# Shaping a minibinder for spermidine N(1)-acetyltransferase

A glutamate sits on a strand of spermidine N(1)-acetyltransferase, a charged residue in the very patch where a 93-residue minibinder rests an oily leucine. The binder lays a long loop across these strands, while two of its helices meet a nearby helical surface. Everything said here about structure and binding comes from computational prediction, not measurement.

Target sequence: MVSRPTYPIRTARLVLRPVILDDLDDVYAYQRRPDVVRWMLGAEPRTREQSRASVLSMAGEDALRAEGDCLTLAVATDAGVIGTVELVWRSQRDRTAEIGYVLHPDHWGRGLAAEAVTALLDWGFDTFGLHRVYARCHGRNDASARLMARLGMRQEARHVESYLFRGEWADRLVFAVLAHEWRSRPR

Starting binder: MTKSSLGGSGNLPFTFNRLRNRINAGKRYARKLIAADDITRDKYELLEFNHAETREFIEENKEEYGDDVDELYRLLDQFRELIDEYYRKLIAQ

In silico complex, binder last:
């Protein structure tokens, strides 16, 4: 089992690679933004020191060596790091992972999140050997829900008022895709 | 623009492995700074913040970890020892 990608992963517009400490200023630039943390549970806009702590942690998340590990990759352009994509290994036995992403608001609406997530899913299914990948989002996070649907992920659930979010009961959506569905998707 | 844009999915879970990695990353950084004699108040405050925030994450998720949470607290204690060593160097300058 290959525990990590061959870095860097290159797409048409992006480079995916492990986060490094020198990424701090770029990571802070989006983590300080209220619109970036809008759908995050328990999160407020980060201070620079909070972003530094995030970068220290993310830098160690460069491989899936054991169940429970997270692979966290910087999404980079020529102008610098604009976000991350993440894959948490949820079950070794069931070959299942959960995917997430975040991008700087100036880069929204250009298909870059889909491009980054696609590259990580390609690796997860084709090289790491996952059977199933799922994503969860707040029921009102329409942008994330549309992204998951566009990637060919099936909405499997709406868990009505299943968690507290900023003092209010919120729905949680679950999207998923299987390895064979990913391989047969329209390109 | 931003309301129709693809911003982010939300939090991924803080698994036991993610919290252990976070503590160990902090410890490695503290050791690197001490070995290099790179001692500043900014870096001391970062180490303290990282320790405190990681403790909060553990507290918020500890039921998921069961008895394994004791390992996370032991690692935090080791990180505290490094932070205290760093602080002693800071005040001795």
């Amino acid at each position: 089992m290959v525990s990590r990608p061959t870095y860097p992963i290159r797409t048409a517009r992006l480079v995916l690679r492990p986060v490094i400490l020198d990424d701090l200023d770029d990571v802070y630039a989006y983590q300080r933004r209220p619109d970036v943390v809008r759908w995050m549970l328990g999160a407020e806009p980060r201070t620079r020191e909070q972003s530094r702590a995030s970068v220290l942690s993310m830098a160690g998340e460069d491989a899936l060596r054991a169940e429970g590990d997270c692979l966290t990759l910087a999404v980079a352009t020529d102008a610098g790091v604009i976000g991350t994509v993440e894959l948490v290994w949820r079950s070794q036995r069931d070959r299942t992972a959960e995917i997430g992403y975040v991008l700087h608001p100036d880069h929204w609406g250009r298909g870059l999140a889909a491009e980054a997530v696609t590259a990580l899913l390609d690796w997860g299914f084709d090289t790491f050997g996952l059977h199933r990948v799922y994503a969860r989002c707040h029921g009102r996070n329409d942008a994330s829900a549309r992204l998951m649907a566009r990637l060919g992920m099936r909405q499997e659930a709406r868990h009505v008022e299943s968690y507290l979010f900023r003092g209010e009961w919120a729905d949680r959506l679950v999207f998923a895709v299987l390895a064979h569905e990913w391989r047969s998707r329209p390109r | 623009m931003t309301k129709s844009s693809l911003g982010g999915s939300g939090n991924l879970p803080f698994t036991f492995n993610r919290l252990r990695n976070r503590i160990n990353a902090g410890k490695r950084y503290a050791r690197k700074l001490i070995a290099a004699d790179d001692i500043t108040r900014d870096k001391y405050e970062l180490l303290e913040f990282n320790h405190a925030e990681t403790r909060e994450f553990i507290e918020e998720n500890k039921e998921e970890y069961g008895d394994d949470v004791d390992e996370l607290y032991r690692l935090l204690d080791q990180f505290r020892e490094l932070i205290d060593e760093y602080y002693r160097k800071l005040i001795a300058q």

Each mutant carries replacements in the binder and is compared with the baseline, the best design so far.

## The loop over the strands

The first mutant is p.Leu12Arg/p.Asn17Ser. Binder Leu12 lies against target Glu86, Val88, Glu98, Ile99 and Gly100, while Asn17 hydrogen-bonds to target Asp69 and the backbone of Glu67. Predicted affinity is far lower. The binder shifts, Ser17 only grazes its neighbors, and Arg12 ends up against target Met40, near the like charge of Arg46. Lost nonpolar packing and lost hydrogen bonds could both contribute.

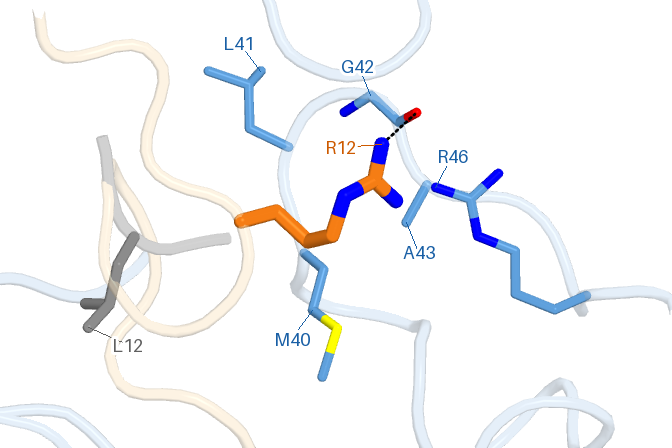
The p.Leu12Arg site, with the old binder overlaid on the new pose, the old side chain gray, the new one orange, and target residues including Met40 and Arg46 blue. The close-ups each come from a single predicted structure, whose polar contacts are dashed; the text goes by what most predictions agree on, which may be fewer bonds.

## The second helix and the loop's serine

Binder Leu46 rests against target Arg52 and Ala53, and p.Leu46Lys gives it a positive charge. This is predicted to diminish binding sharply. No reliable bound arrangement emerges, but a charged tip plausibly suits neither the alanine's methyl group nor the neighboring arginine.

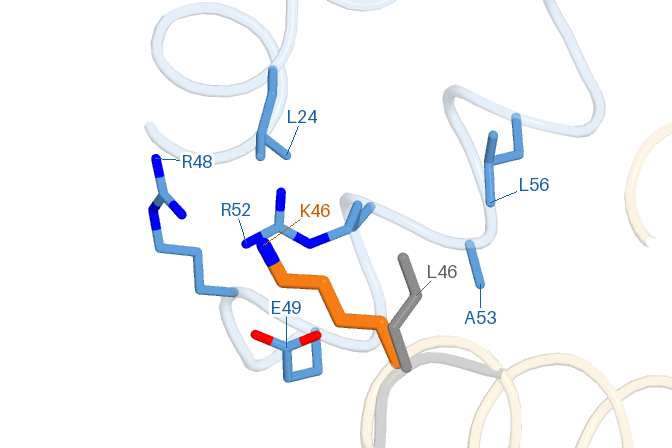
The p.Leu46Lys mutant laid onto the earlier pose, beside target Arg52, Ala53 and Leu56.

The pair p.Leu46Glu/p.Asn50Gly puts the opposite charge there and removes the side chain of binder Asn50, which also touches target Ala53. The predicted loss is again large, and the binder's placement is uncertain. Position 46 may need nonpolar surface, although glycine could also loosen the helix.

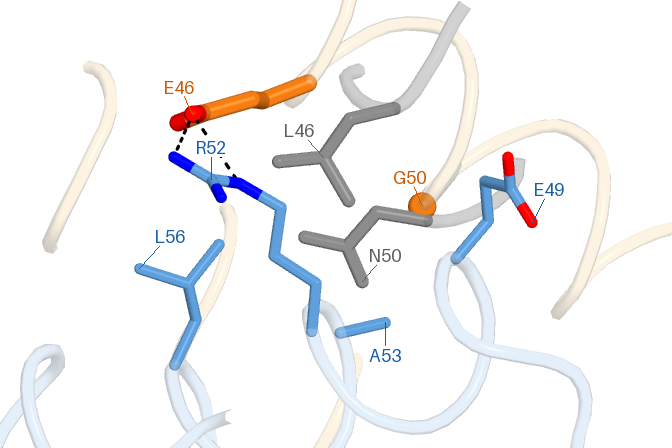
The p.Leu46Glu/p.Asn50Gly replacements near target Glu49, Arg52, Ala53 and Leu56.

On the same helix, p.Phe49His changes a binder ring that leans on target Gln50. The mutant ranks far lower. With no dependable pose to inspect, one can only infer that the smaller, more polar histidine is a poor substitute for phenylalanine's packing surface.

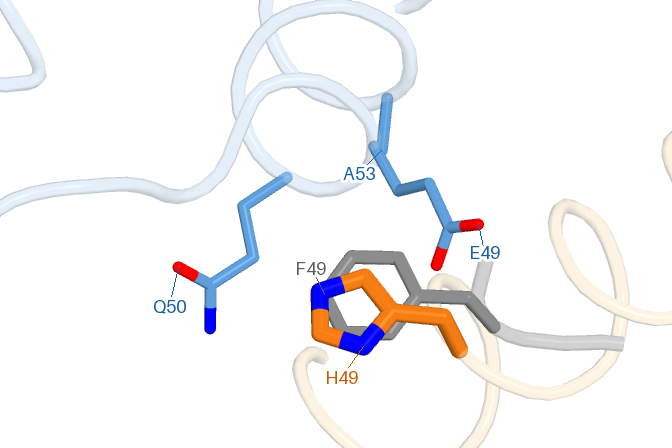
The p.Phe49His site with target Glu49, Gln50 and Ala53.

In p.Ser9Asp/p.Phe49Ile, that ring changes along with binder Ser9, which hydrogen-bonds to the backbone of target Tyr101. Predicted affinity decreases steeply, and the complex cannot be modelled with confidence. Branched isoleucine may fit worse than a flat ring, or aspartate may be unwelcome near the strands' glutamates.

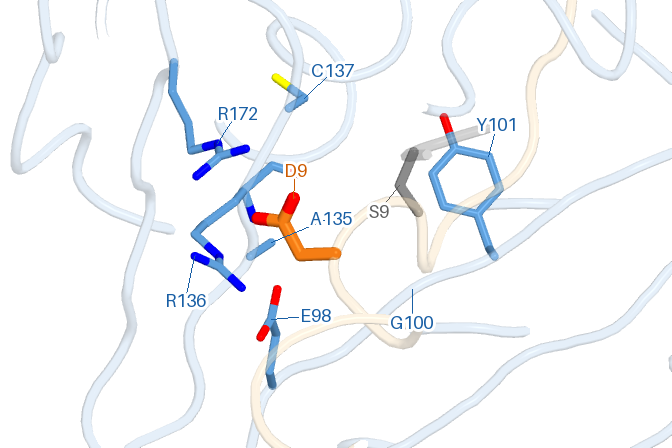
The p.Ser9Asp replacement laid onto the earlier pose, near target Glu98, Tyr101 and Arg136.

## Along the N-terminal loop

Binder Gly7 shares a backbone hydrogen bond with target Leu103, and p.Gly7Ser/p.Leu12Phe alters both it and the leucine on the strands. The result is a predicted loss. The binder moves, and neither new residue holds a steady contact. The loop may need glycine's flexibility, or the strand patch may prefer leucine's shape.

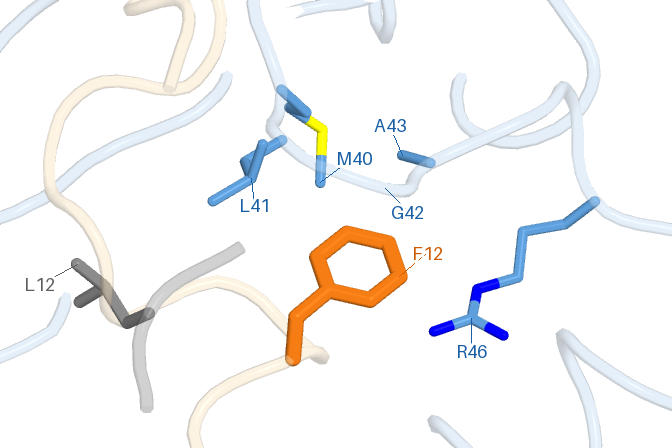
The p.Leu12Phe site near target Met40, Leu41 and Arg46, with the old binder overlaid on the new pose.

Next, p.Ser5Val replaces a binder serine that touches target Trp108. Predicted affinity is essentially unchanged, and the baseline stays. Val5 merely brushes target Trp39, Leu41 and Asn141, suggesting that the tryptophan contact matters little.

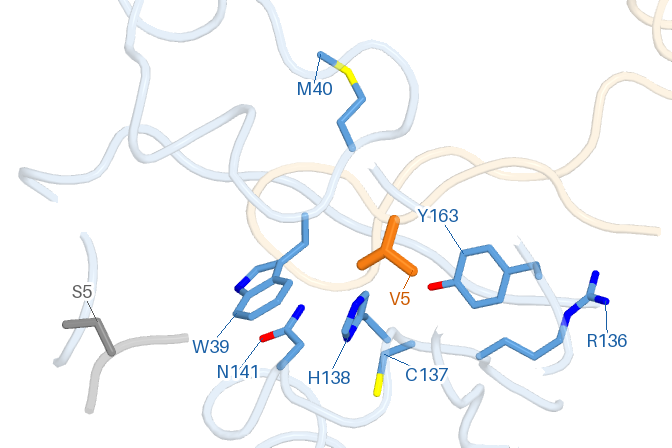
The p.Ser5Val site near target Trp39 and Asn141, with the old binder overlaid on the new pose.

With p.Gly7Ile, the glycine bonded to target Leu103 changes alone. This mutant ranks lower. Ile7 meets target Tyr101 and makes a backbone hydrogen bond to Ser144, but the pose shifts and neighboring loop contacts rearrange. Both mutants at position 7 lose the Leu103 bond, so glycine may permit a backbone shape that side chains disfavor.

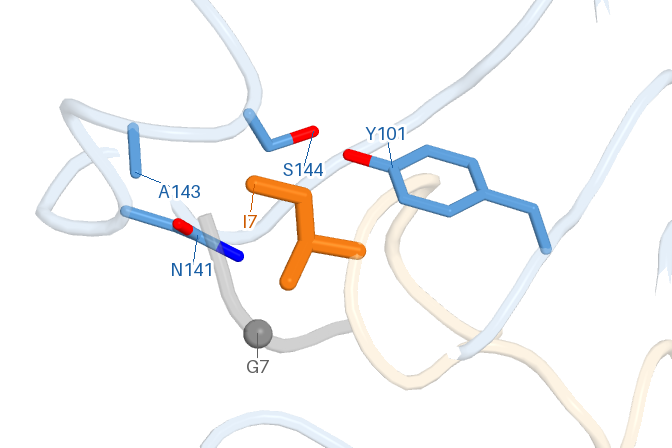
The p.Gly7Ile site with target Tyr101, Asn141 and Ser144, the old binder overlaid on the new pose.

Binder Asn11 touches target Met40 and Leu41 and hydrogen-bonds to the latter's backbone. Replacing it through p.Asn11Val is predicted to diminish binding. Val11 keeps only the Met40 contact, and its side chain's inability to hydrogen-bond is a likely cause.

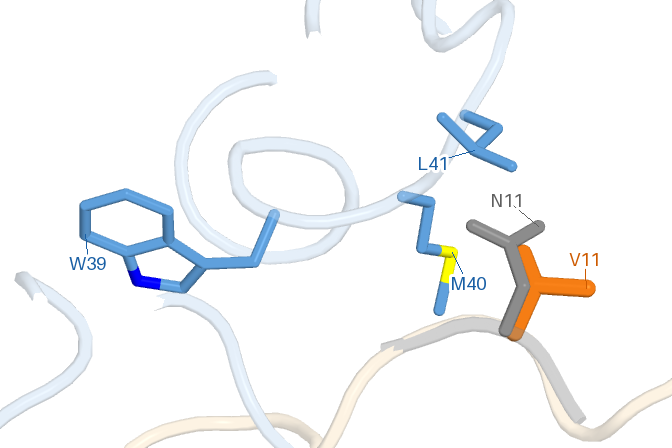
The p.Asn11Val site beside target Trp39, Met40 and Leu41.

## Both ends of the interface

The mutant p.Ser4Arg/p.Leu46Phe changes binder Ser4, which has no stable partner, and the leucine against target Arg52 and Ala53. Predicted affinity is far higher, and this becomes the baseline. Arg4 now touches target Gly42, while Phe46 spreads across target Glu49, Arg52, Ala53 and Leu56.

The small alanine probably leaves room for a broad ring, with the carbon-rich parts of its neighbors forming a rim. Still, neither replacement is tested alone, so neither can claim the gain. The pose also shifts: binder Asn21 adds a hydrogen bond to target Ser57, while the loop gives up bonds to target Asn141 and Tyr101, which therefore seem dispensable.

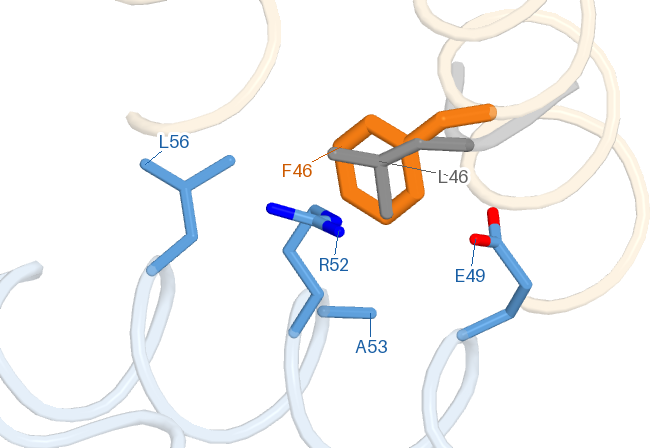
The p.Leu46Phe site with target Glu49, Arg52, Ala53 and Leu56.

## The loop's serines and phenylalanine

In this baseline, binder Ser9 hydrogen-bonds to target Glu86, and p.Ser9Gly removes its side chain. The mutant ranks about the same and is not kept. The Gly9 backbone bonds to target Gln31 and binder Asn11 gains contact with target Met40, so the loop may simply trade partners.

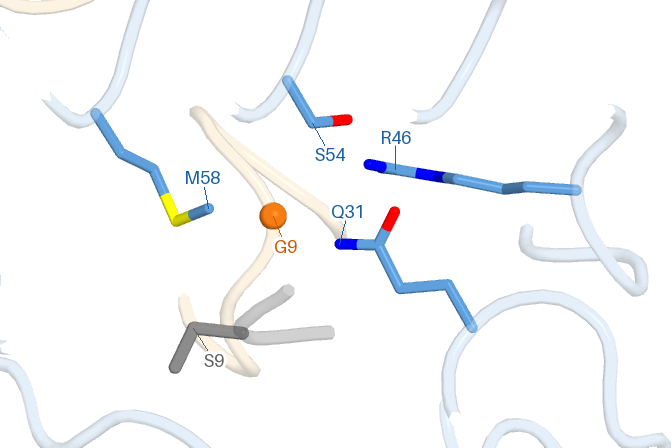
The p.Ser9Gly site near target Gln31 and Arg46, with the old binder overlaid on the new pose.

Binder Ser5 now only skims target Arg46, and p.Ser5Glu places a negative charge there. Predicted binding holds level, leaving the baseline in place. Glu5 bonds to the arginine through its backbone, so the added charge apparently contributes little.

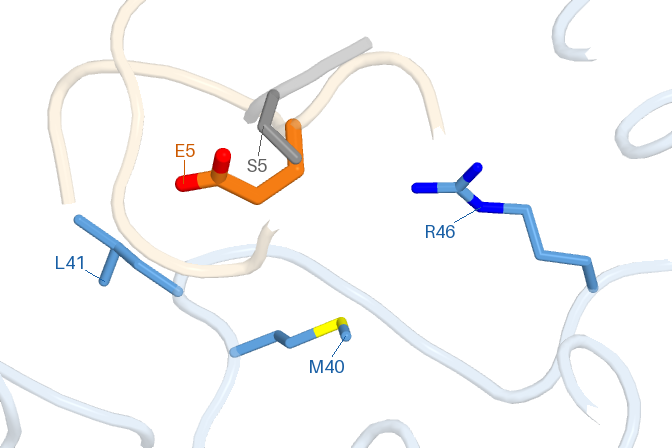
The p.Ser5Glu site with target Met40, Leu41 and Arg46.

The replacement p.Phe14Val shrinks a binder residue with no lasting target contact. It brings a predicted gain and is carried forward. Val14 has no steady partner either, although binder Ser5 gains backbone and side-chain hydrogen bonds to target Arg46. Contacts at position 14 do not explain the result; perhaps the smaller residue lets the loop settle differently.

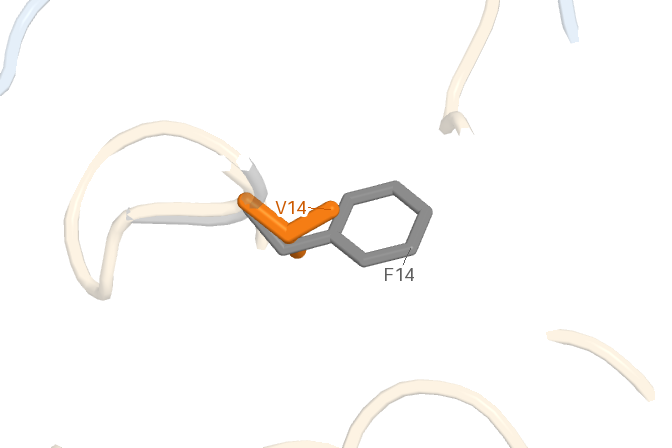
The p.Phe14Val site, with no target residue close enough to be drawn.

## The two helices and the loop's asparagine

On the binder's first helix, Asn21 hydrogen-bonds to both the backbone and side chain of target Ser57 and lies against Gly60. With p.Asn21Arg, predicted affinity decreases greatly. Arg21 forms a salt bridge with target Asp69, and binder Arg18 gains one with target Glu86, but Arg21 also approaches the positive target Arg65. The new charge pairs apparently cannot offset that repulsion and the loss of the short amide's bonds.

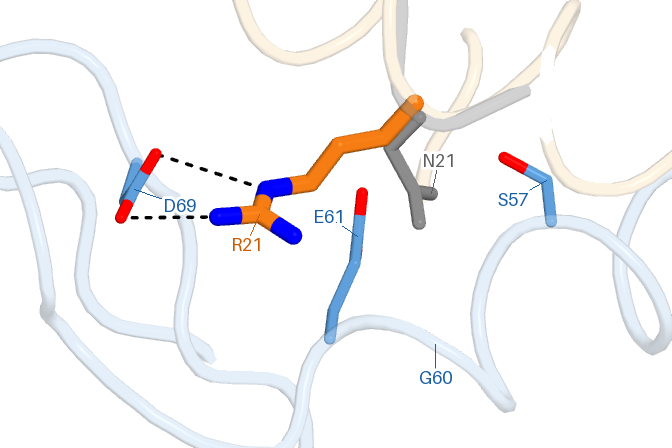
The p.Asn21Arg site among target Ser57, Gly60, Glu61 and Asp69.

The pair p.Asn11Ile/p.Phe46Ser changes binder Asn11, now only in glancing contact with the target, and the ring spread over the target helix around Ala53. It ranks far lower. In a shifted pose, Ile11 touches target Arg172, and Ser46 touches target Glu49 and bonds to its backbone. Binder Arg4 and Ser5 lose their partners. The missing ring is a plausible cause, consistent with the other polar residues tried at 46, though Ile11 may share the blame.

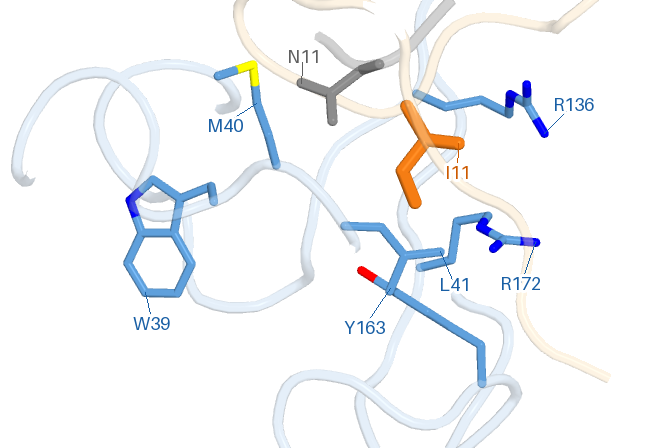
The p.Asn11Ile site near target Trp39, Met40, Arg136 and Arg172.

## What this target wants

The best design overall is p.Ser4Arg/p.Phe14Val/p.Leu46Phe, which ranks far higher than the start and has a confidently predicted interface.

Final binder: MTKRSLGGSGNLPVTFNRLRNRINAGKRYARKLIAADDITRDKYEFLEFNHAETREFIEENKEEYGDDVDELYRLLDQFRELIDEYYRKLIAQ

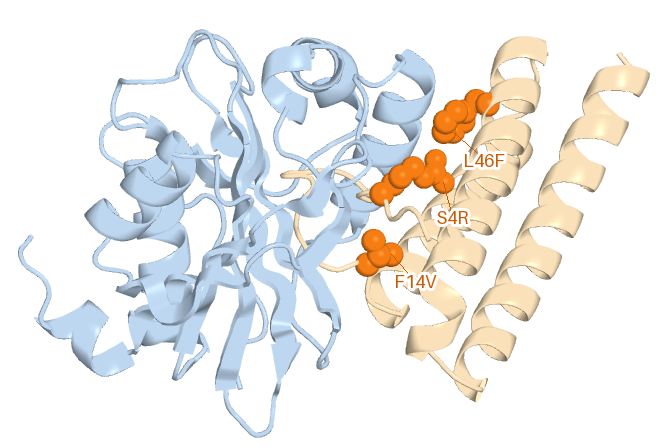
The final complex, with the target pale blue, the binder pale orange, and the side chains from p.Ser4Arg/p.Phe14Val/p.Leu46Phe as orange spheres.

The predictions favor nonpolar rings on the binder's second helix: Phe46 over target Ala53 and its neighbors, and Phe49 against target Glu49 and Gln50. On the first helix they favor short amides, with Asn21 bonding to target Ser57 and Asn17 to target Glu67 and Asp69. Binder Leu12 covers the strand patch in the best design, though it and Asn17 are only ever changed alongside another residue.

In the binder's loop, the predictions prefer glycine at 7, asparagine at 11 and valine over phenylalanine at 14, with Arg4 favored in combination with Phe46. Position 5 tolerates valine or glutamate, and position 9 tolerates glycine. The predictions argue against charged or small polar residues at 46, histidine at 49, a bulky side chain at 7, and arginine at 21, even though it offers a salt bridge.